Designing a nanobody against ADP-ribosyl-(dinitrogen reductase) hydrolase

The target, from Gammaproteobacteria: MLEITDKIREKLKNKHNVSENMVREAFANRQGCFLKDQREKHGTIPPTHWFVSETDNGIKLKVCFIHLDGVFYIKTAYRANLSEQRIYEKYGS

The starting nanobody, numbered sequentially along the chain: DVQLQASGGGSVQAGGSLRLSCVASQNISIFHVVGWYRQVPGSQRERVALILGDWIKYAGSVEGRFTISRDNAKNSIYLQMNNLKPEDSAVYYCRAADNPVYWGQGTQVTVSS

Here is the predicted structure of the unmutated complex.
């Protein structure tokens, strides 16, 4: 189950031009693993994970989330830059 | 490690029906996305149907004719295929996604005119 709060939905739309359906498509189309966010300052409990996947129309989307009790709480999602795509191809595939 | 076993394929005349089944070796309730894909030789594997929580999506070419379902008690994912057409002929693969993604081995569907 995906949970996108009103605050996150507004951020995704206004800052990143990403819709809820784009996030659902990215989850549905994911071919690789979830990767843990390894940035030292952002060790959350539960930990933040991410992946890169394509929307149905081919937009490469980075999705960041927390997984708790069977629910994926979306933290952010945006178009992945080339560096993020390369990291995901190396470690997430 | 999870194993998925797809079955229910076969030969059928156009207009007929088939029901595909995919049985998981573990409890499928852990999978947040389940789906069916199909592939003809020489082409990319294409998505036919998926379930993501309450969100169900079909390829446009099968909408209204195919129905995906899951039965967590039986560790199974189904694809009911009605009004089959020759262009539905393909190897059908089930997919279940958690971390990582798992695929079944496929089952052949052949629809003759």
């Amino acid at each position: 189950m995906l949970e996108i709060t009103d605050k996150i939905r507004e951020k995704l739309k206004n800052k990143h031009n990403v819709s809820e359906n784009m996030v659902r498509e990215a989850f549905a189309n994911r071919q690789g693993c979830f990767l843990k966010d390894q940035r030292e300052k952002h060790g959350t409990i539960p930990p933040t994970h991410w992946f890169v996947s394509e929307t149905d129309n081919g937009i490469k989307l980075k999705v960041c989330f927390i997984h708790l009790d069977g629910v994926f709480y979306i933290k952010t999602a945006y178009r992945a830059n080339l560096s993020e795509q390369r990291i995901y191809e190396k470690y997430g595939s | 490690d999870v194993q998925l076993q797809a079955s229910g394929g076969g030969s059928v005349q156009a207009g007929g029906s088939l029901r595909l089944s995919c049985v998981a070796s573990q409890n499928i309730s852990i999978f947040h996305v389940v789906g069916w894909y199909r592939q003809v030789p020489g082409s990319q594997r294409e998505r036919v149907a998926l379930i993501l929580g309450d969100w169900i999506k079909y390829a446009g070419s099968v909408e209204g004719r195919f129905t995906i379902s899951r039965d967590n008690a039986k560790n199974s994912i189904y694809l009911q295929m009605n009004n089959l057409k020759p262009e539905d002929s393909a190897v059908y693969y089930c997919r279940a996604a958690d971390n990582p993604v798992y695929w079944g081995q496929g089952t052949q569907v052949t629809v003759s005119s």

Every structure and binding effect described here is a computational prediction, not a measurement.

Problem: Trp55, in the nanobody's CDR2, lies against the target's Arg24 and Glu25. What does Trp55Leu do?

Solution: It is predicted to destabilize the complex severely, leaving no reliable binding pose. Leucine probably covers these long helix side chains less well than the broad indole ring.

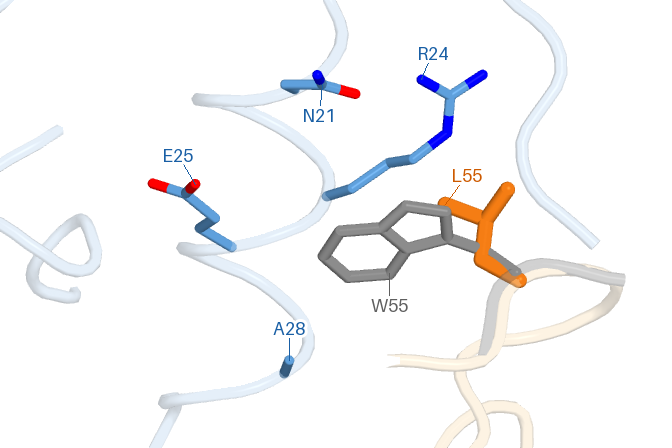
Trp55Leu laid onto the earlier pose near target Arg24 and Glu25, with the old side chain gray, the new one orange and target residues blue. Each close-up shows one of several predicted models, with close polar atoms joined by dashes; a bond that most other predictions lack is treated as absent in the text.

Problem: Near Trp55, CDR2's Lys57 forms salt bridges with the target's Glu25 and Asp56. How does Trp55Ser/Lys57Arg fare?

Solution: The calculation strongly disfavors it and cannot place the nanobody confidently. Losing the indole again could be enough, though the two changes are not separated.

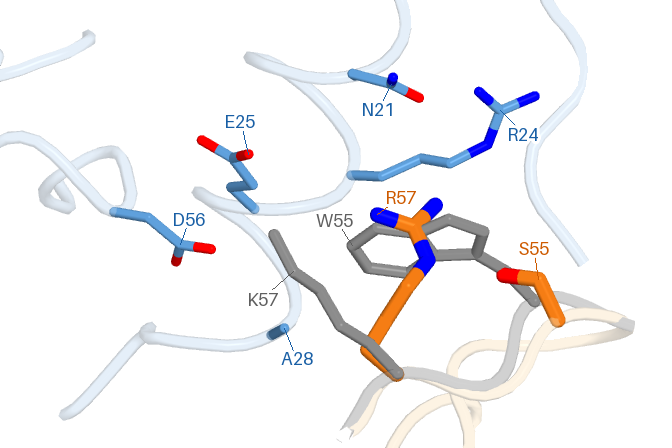
Trp55Ser/Lys57Arg laid onto the earlier pose near target Arg24, Glu25 and Asp56.

Problem: Ala97, in CDR3, only grazes the target's Arg30. What happens with Ala97Leu?

Solution: This design comes out far behind in the prediction, without a dependable pose. The loop may have no room for a larger side chain here.

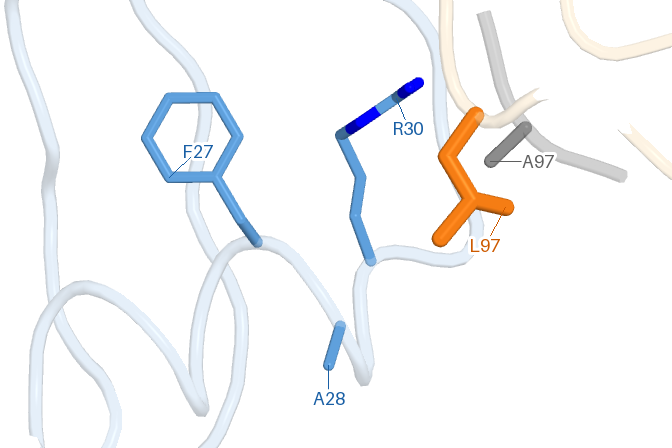
Ala97Leu with target Phe27, Ala28 and Arg30.

Problem: Leu50, in CDR2, rests on the target's Ala28. What is the effect of Leu50Asn?

Solution: It is computed to be highly unfavorable, and the pose becomes uncertain. Alanine's methyl group offers an amide no hydrogen bond, so this spot likely needs a nonpolar partner.

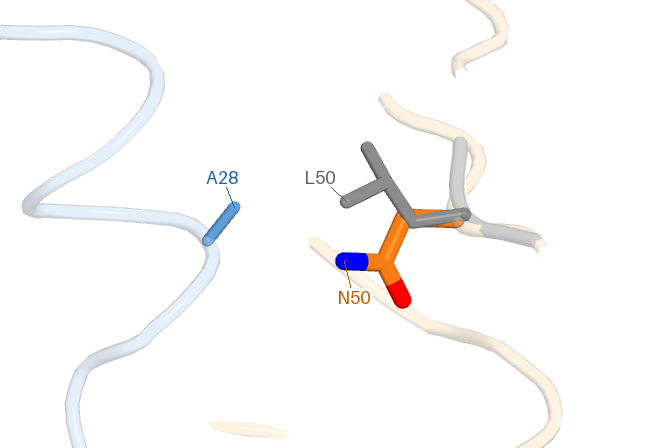
Leu50Asn laid onto the earlier pose near target Ala28.

Problem: Lys57 pairs with the target's Glu25 and Asp56. How does Lys57Tyr compare?

Solution: Much weaker binding is predicted, with no trustworthy pose. A rigid, neutral ring may suit this acidic patch poorly compared with a flexible, positive side chain.

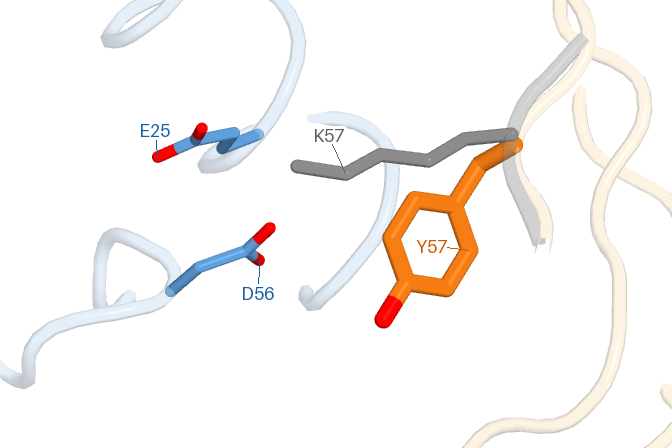
Lys57Tyr laid onto the earlier pose near target Glu25 and Asp56.

Problem: Val101, in CDR3, leans on the target's Arg30. What follows from Val101Gln?

Solution: The prediction puts it far behind and settles on no clear pose. Compact, nonpolar valine probably fits against the arginine's carbon chain better than a longer, polar residue does.

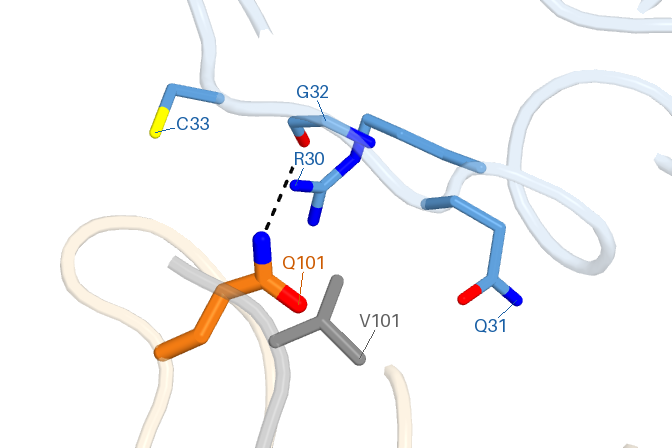
Val101Gln with target Arg30, Gln31, Gly32 and Cys33.

Problem: Pro100, in CDR3, just brushes the target's Cys33. What does Pro100Arg do?

Solution: It is predicted to bind more tightly and becomes the best design so far. Arg100 itself only skims the target's Arg30 and Cys33. Its neighbor Asn99, however, uses its backbone to form new hydrogen bonds with the target's Arg30 and the backbone of Phe34, while losing its packing against Cys33. The nanobody's Leu52 also reaches the target's Phe27. Removing proline's constraint may let CDR3 align better with the target loop.

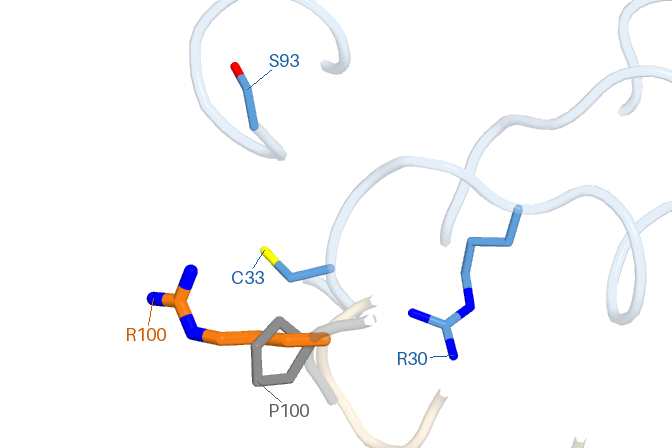
Pro100Arg with target Arg30, Cys33 and Ser93.

Problem: Arg95, in CDR3, hydrogen-bonds to the target backbone at Ala28 and Arg30. How does Arg95Lys fare?

Solution: The prediction is essentially unchanged, and Arg95 stays. Lysine makes the same bonds, suggesting that either positive side chain can serve these backbone carbonyls.

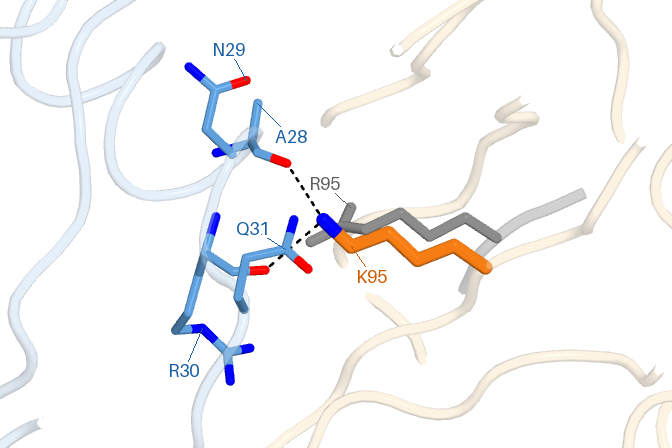
Arg95Lys with target Ala28, Asn29, Arg30 and Gln31.

Problem: Leu50 sits on the target's Ala28, and Lys57 bridges to its Glu25 and Asp56. What comes of Leu50Val/Lys57Arg?

Solution: The calculation favors the pair, and both changes carry forward. Val50 still rests on Ala28, while Arg57 gives up the salt bridges and only brushes the target's Asn21. The nanobody's Leu52 now reaches the target's Leu2, and Trp55 hydrogen-bonds to the target's Asn21 and packs against Glu25. CDR2 may be settling more snugly on the helix, though neither change can be credited alone. The salt bridges appear dispensable here.

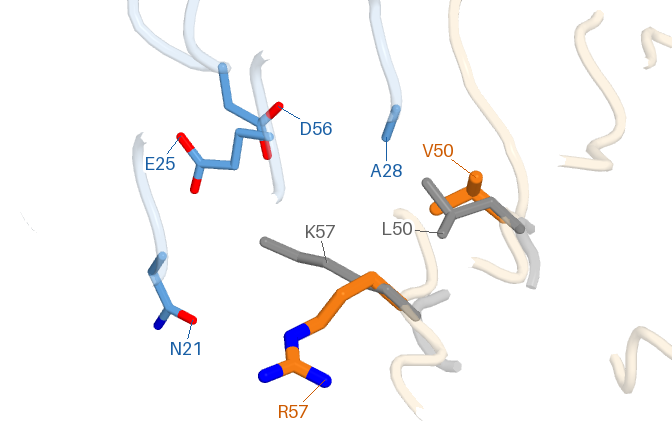
Leu50Val/Lys57Arg with target Asn21, Glu25, Ala28 and Asp56.

Problem: Arg95 still holds the target backbone at Ala28 and Arg30. What does Arg95Lys do alongside Val50 and Arg57?

Solution: This time it is predicted to stabilize the complex, giving the best design so far. Lys95 keeps both bonds, and Trp55 loses its hydrogen bond to the target's Asn21. These contacts do not explain the gain, but a change's value can evidently depend on the rest of the design.

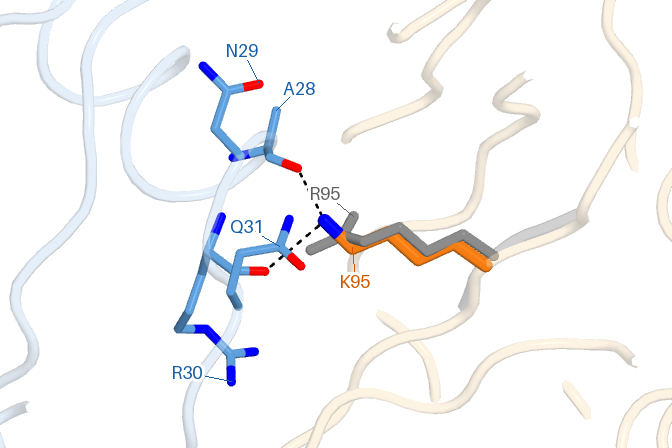
Arg95Lys with target Ala28, Asn29, Arg30 and Gln31.

Problem: Leu52, in CDR2, nestles against the target's Leu2, Arg24 and Phe27, while Lys95 bonds to the target backbone. What about Leu52Glu/Lys95Arg?

Solution: The pair is computed to be strongly unfavorable. Arg95 keeps the backbone bonds, but Glu52 makes only glancing contact with those three residues and the target's Ala28. Restoring arginine undoes the previous gain, and a charge on this largely hydrophobic patch probably adds to the cost.

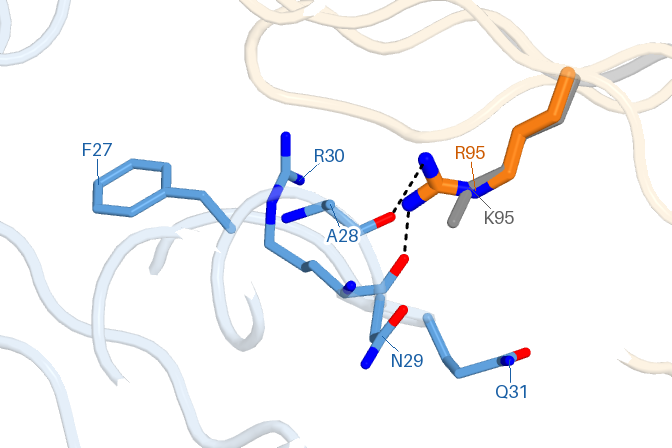
Lys95Arg with target Phe27, Ala28, Asn29 and Arg30.

Problem: With Leu52 against the target's Leu2, Arg24 and Phe27, how does Leu52Met compare?

Solution: It comes out about level in the prediction, so leucine remains. Met52 covers the same three residues, and Trp55 picks up the target's Ala28. A flexible hydrophobic chain of similar size seems to do the same job.

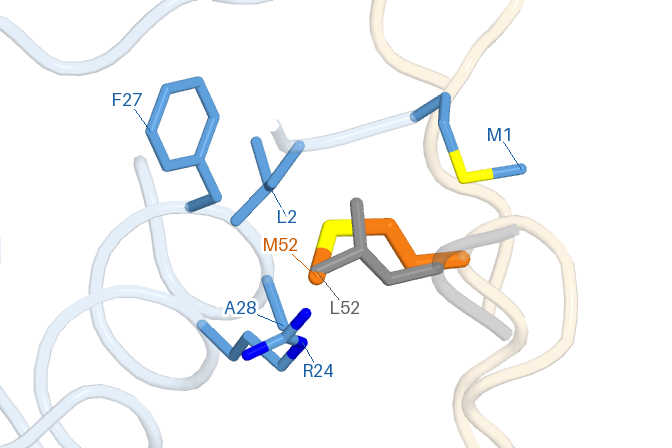
Leu52Met with target Leu2, Arg24 and Phe27.

Problem: Ala97 grazes the target's Arg30, and Val101 now lies against both Arg30 and Gln31. What does Ala97Asp/Val101Trp do?

Solution: This design is predicted to bind far more weakly and has no convincing pose. Aspartate might seem a natural partner for arginine, but both changes add bulk at positions that have already resisted substitution. Either could be responsible.

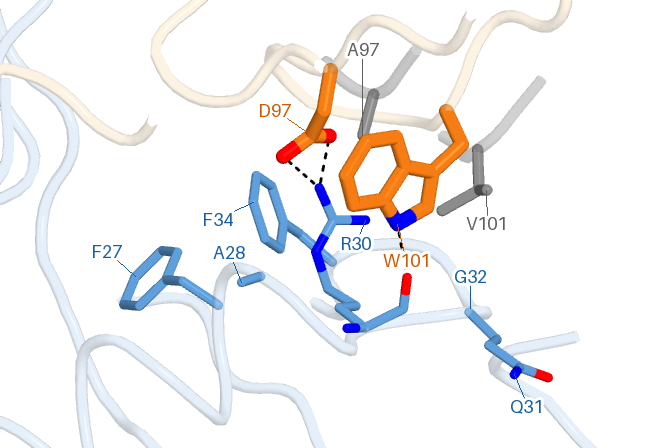
Ala97Asp/Val101Trp with target Arg30, Gln31 and Phe34.

Problem: Lys95 bonds to the target backbone at Ala28 and Arg30, and CDR3's Asp98 uses its own backbone to bond to that Arg30. How does Lys95Arg/Asp98Tyr fare?

Solution: The calculation disfavors it. Both positions keep their hydrogen bonds, and Trp55 regains its bond to the target's Asn21. The return to Arg95 could account for the setback, leaving tyrosine's own effect unclear.

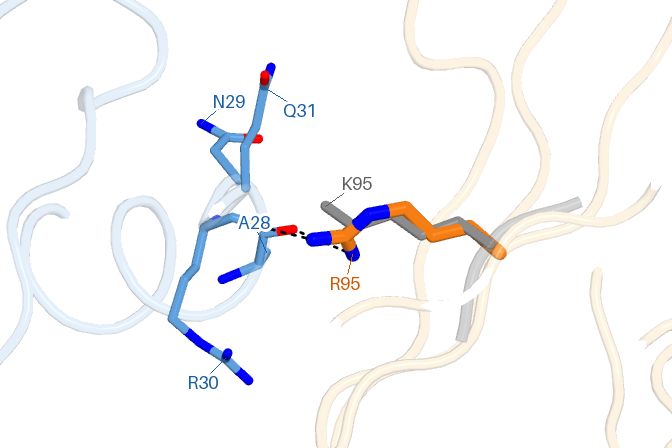
Lys95Arg with target Ala28, Asn29, Arg30 and Gln31.

Problem: Leu52 still contacts the target's Leu2, Arg24 and Phe27. What is the effect of Leu52Tyr?

Solution: It is predicted to destabilize the complex greatly, and no reliable pose emerges. A site that accepts leucine and methionine is probably too tight for tyrosine's rigid ring.

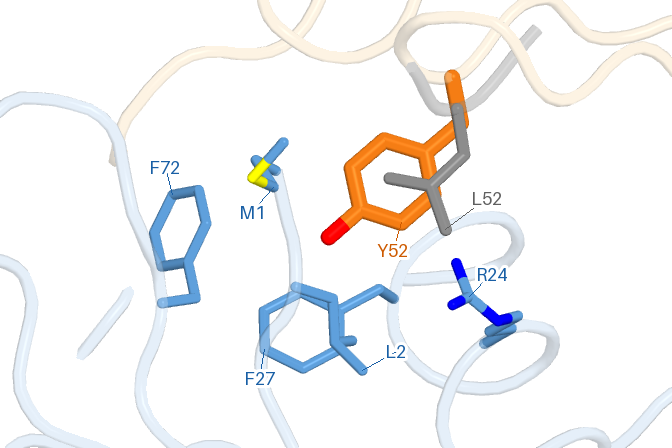
Leu52Tyr with target Leu2, Arg24, Phe27 and Phe72.

Problem: Ser29, in the nanobody's CDR1, has no consistent contact with the target. What happens with Ser29Arg?

Solution: The computed binding hardly moves, and serine stays. Arginine finds no lasting partner either, likely because this position lies outside the interface.

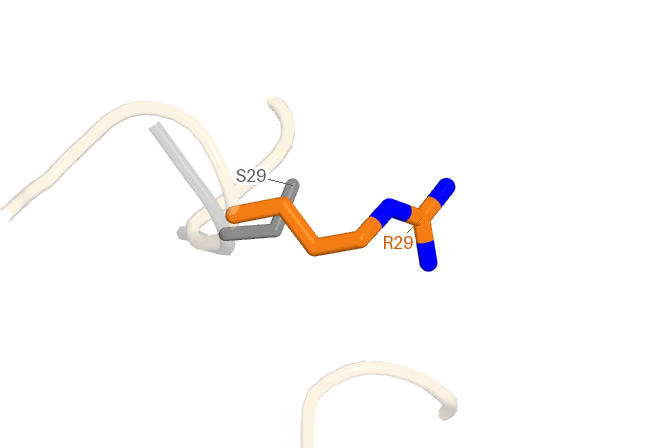
Ser29Arg, with no target residue close enough to be drawn.

The best design overall carries Leu50Val/Lys57Arg/Arg95Lys/Pro100Arg. It comes out far ahead of the starting nanobody in the prediction, with a confidently modelled interface.

Its sequence is: DVQLQASGGGSVQAGGSLRLSCVASQNISIFHVVGWYRQVPGSQRERVAVILGDWIRYAGSVEGRFTISRDNAKNSIYLQMNNLKPEDSAVYYCKAADNRVYWGQGTQVTVSS

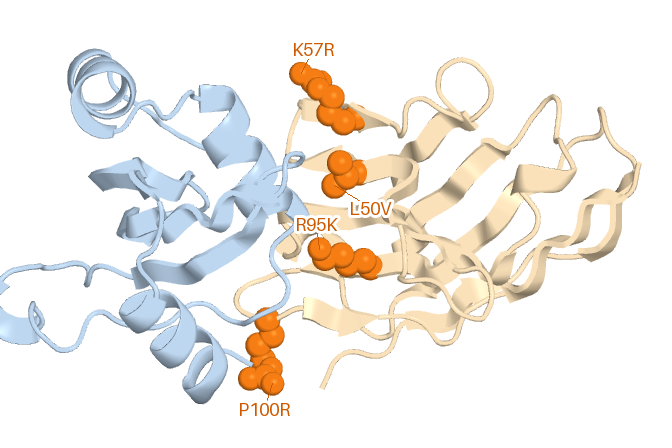
The whole final complex, with the target pale blue, the nanobody pale orange and the changed side chains as orange spheres.

On the target's helix, the predictions favor close nonpolar packing: tryptophan at nanobody position 55 over the target's Arg24 and Glu25, leucine or methionine at 52 against its Leu2, Arg24 and Phe27, and an aliphatic residue at 50 on its Ala28. Position 57 does well with lysine or, alongside Val50, with arginine.

Along the following target loop, they favor hydrogen bonds involving the backbone. These come from a positive side chain at nanobody position 95, best as lysine in the final setting, and from the main chain of Asp98 and Asn99. Arginine is preferred to proline at 100, with compact Ala97 and Val101 on either side. The nanobody's His32 (on target Arg30, Phe34 and Phe72), Val33 (on Ala28) and framework Arg47 (on Asn29 and Asp56) complete the modelled interface, although none was varied.

The predictions argue against shrinking the nanobody's Trp55, putting polar residues at 50, 52 or 101, placing tyrosine at 52 or 57, and adding bulk at 97.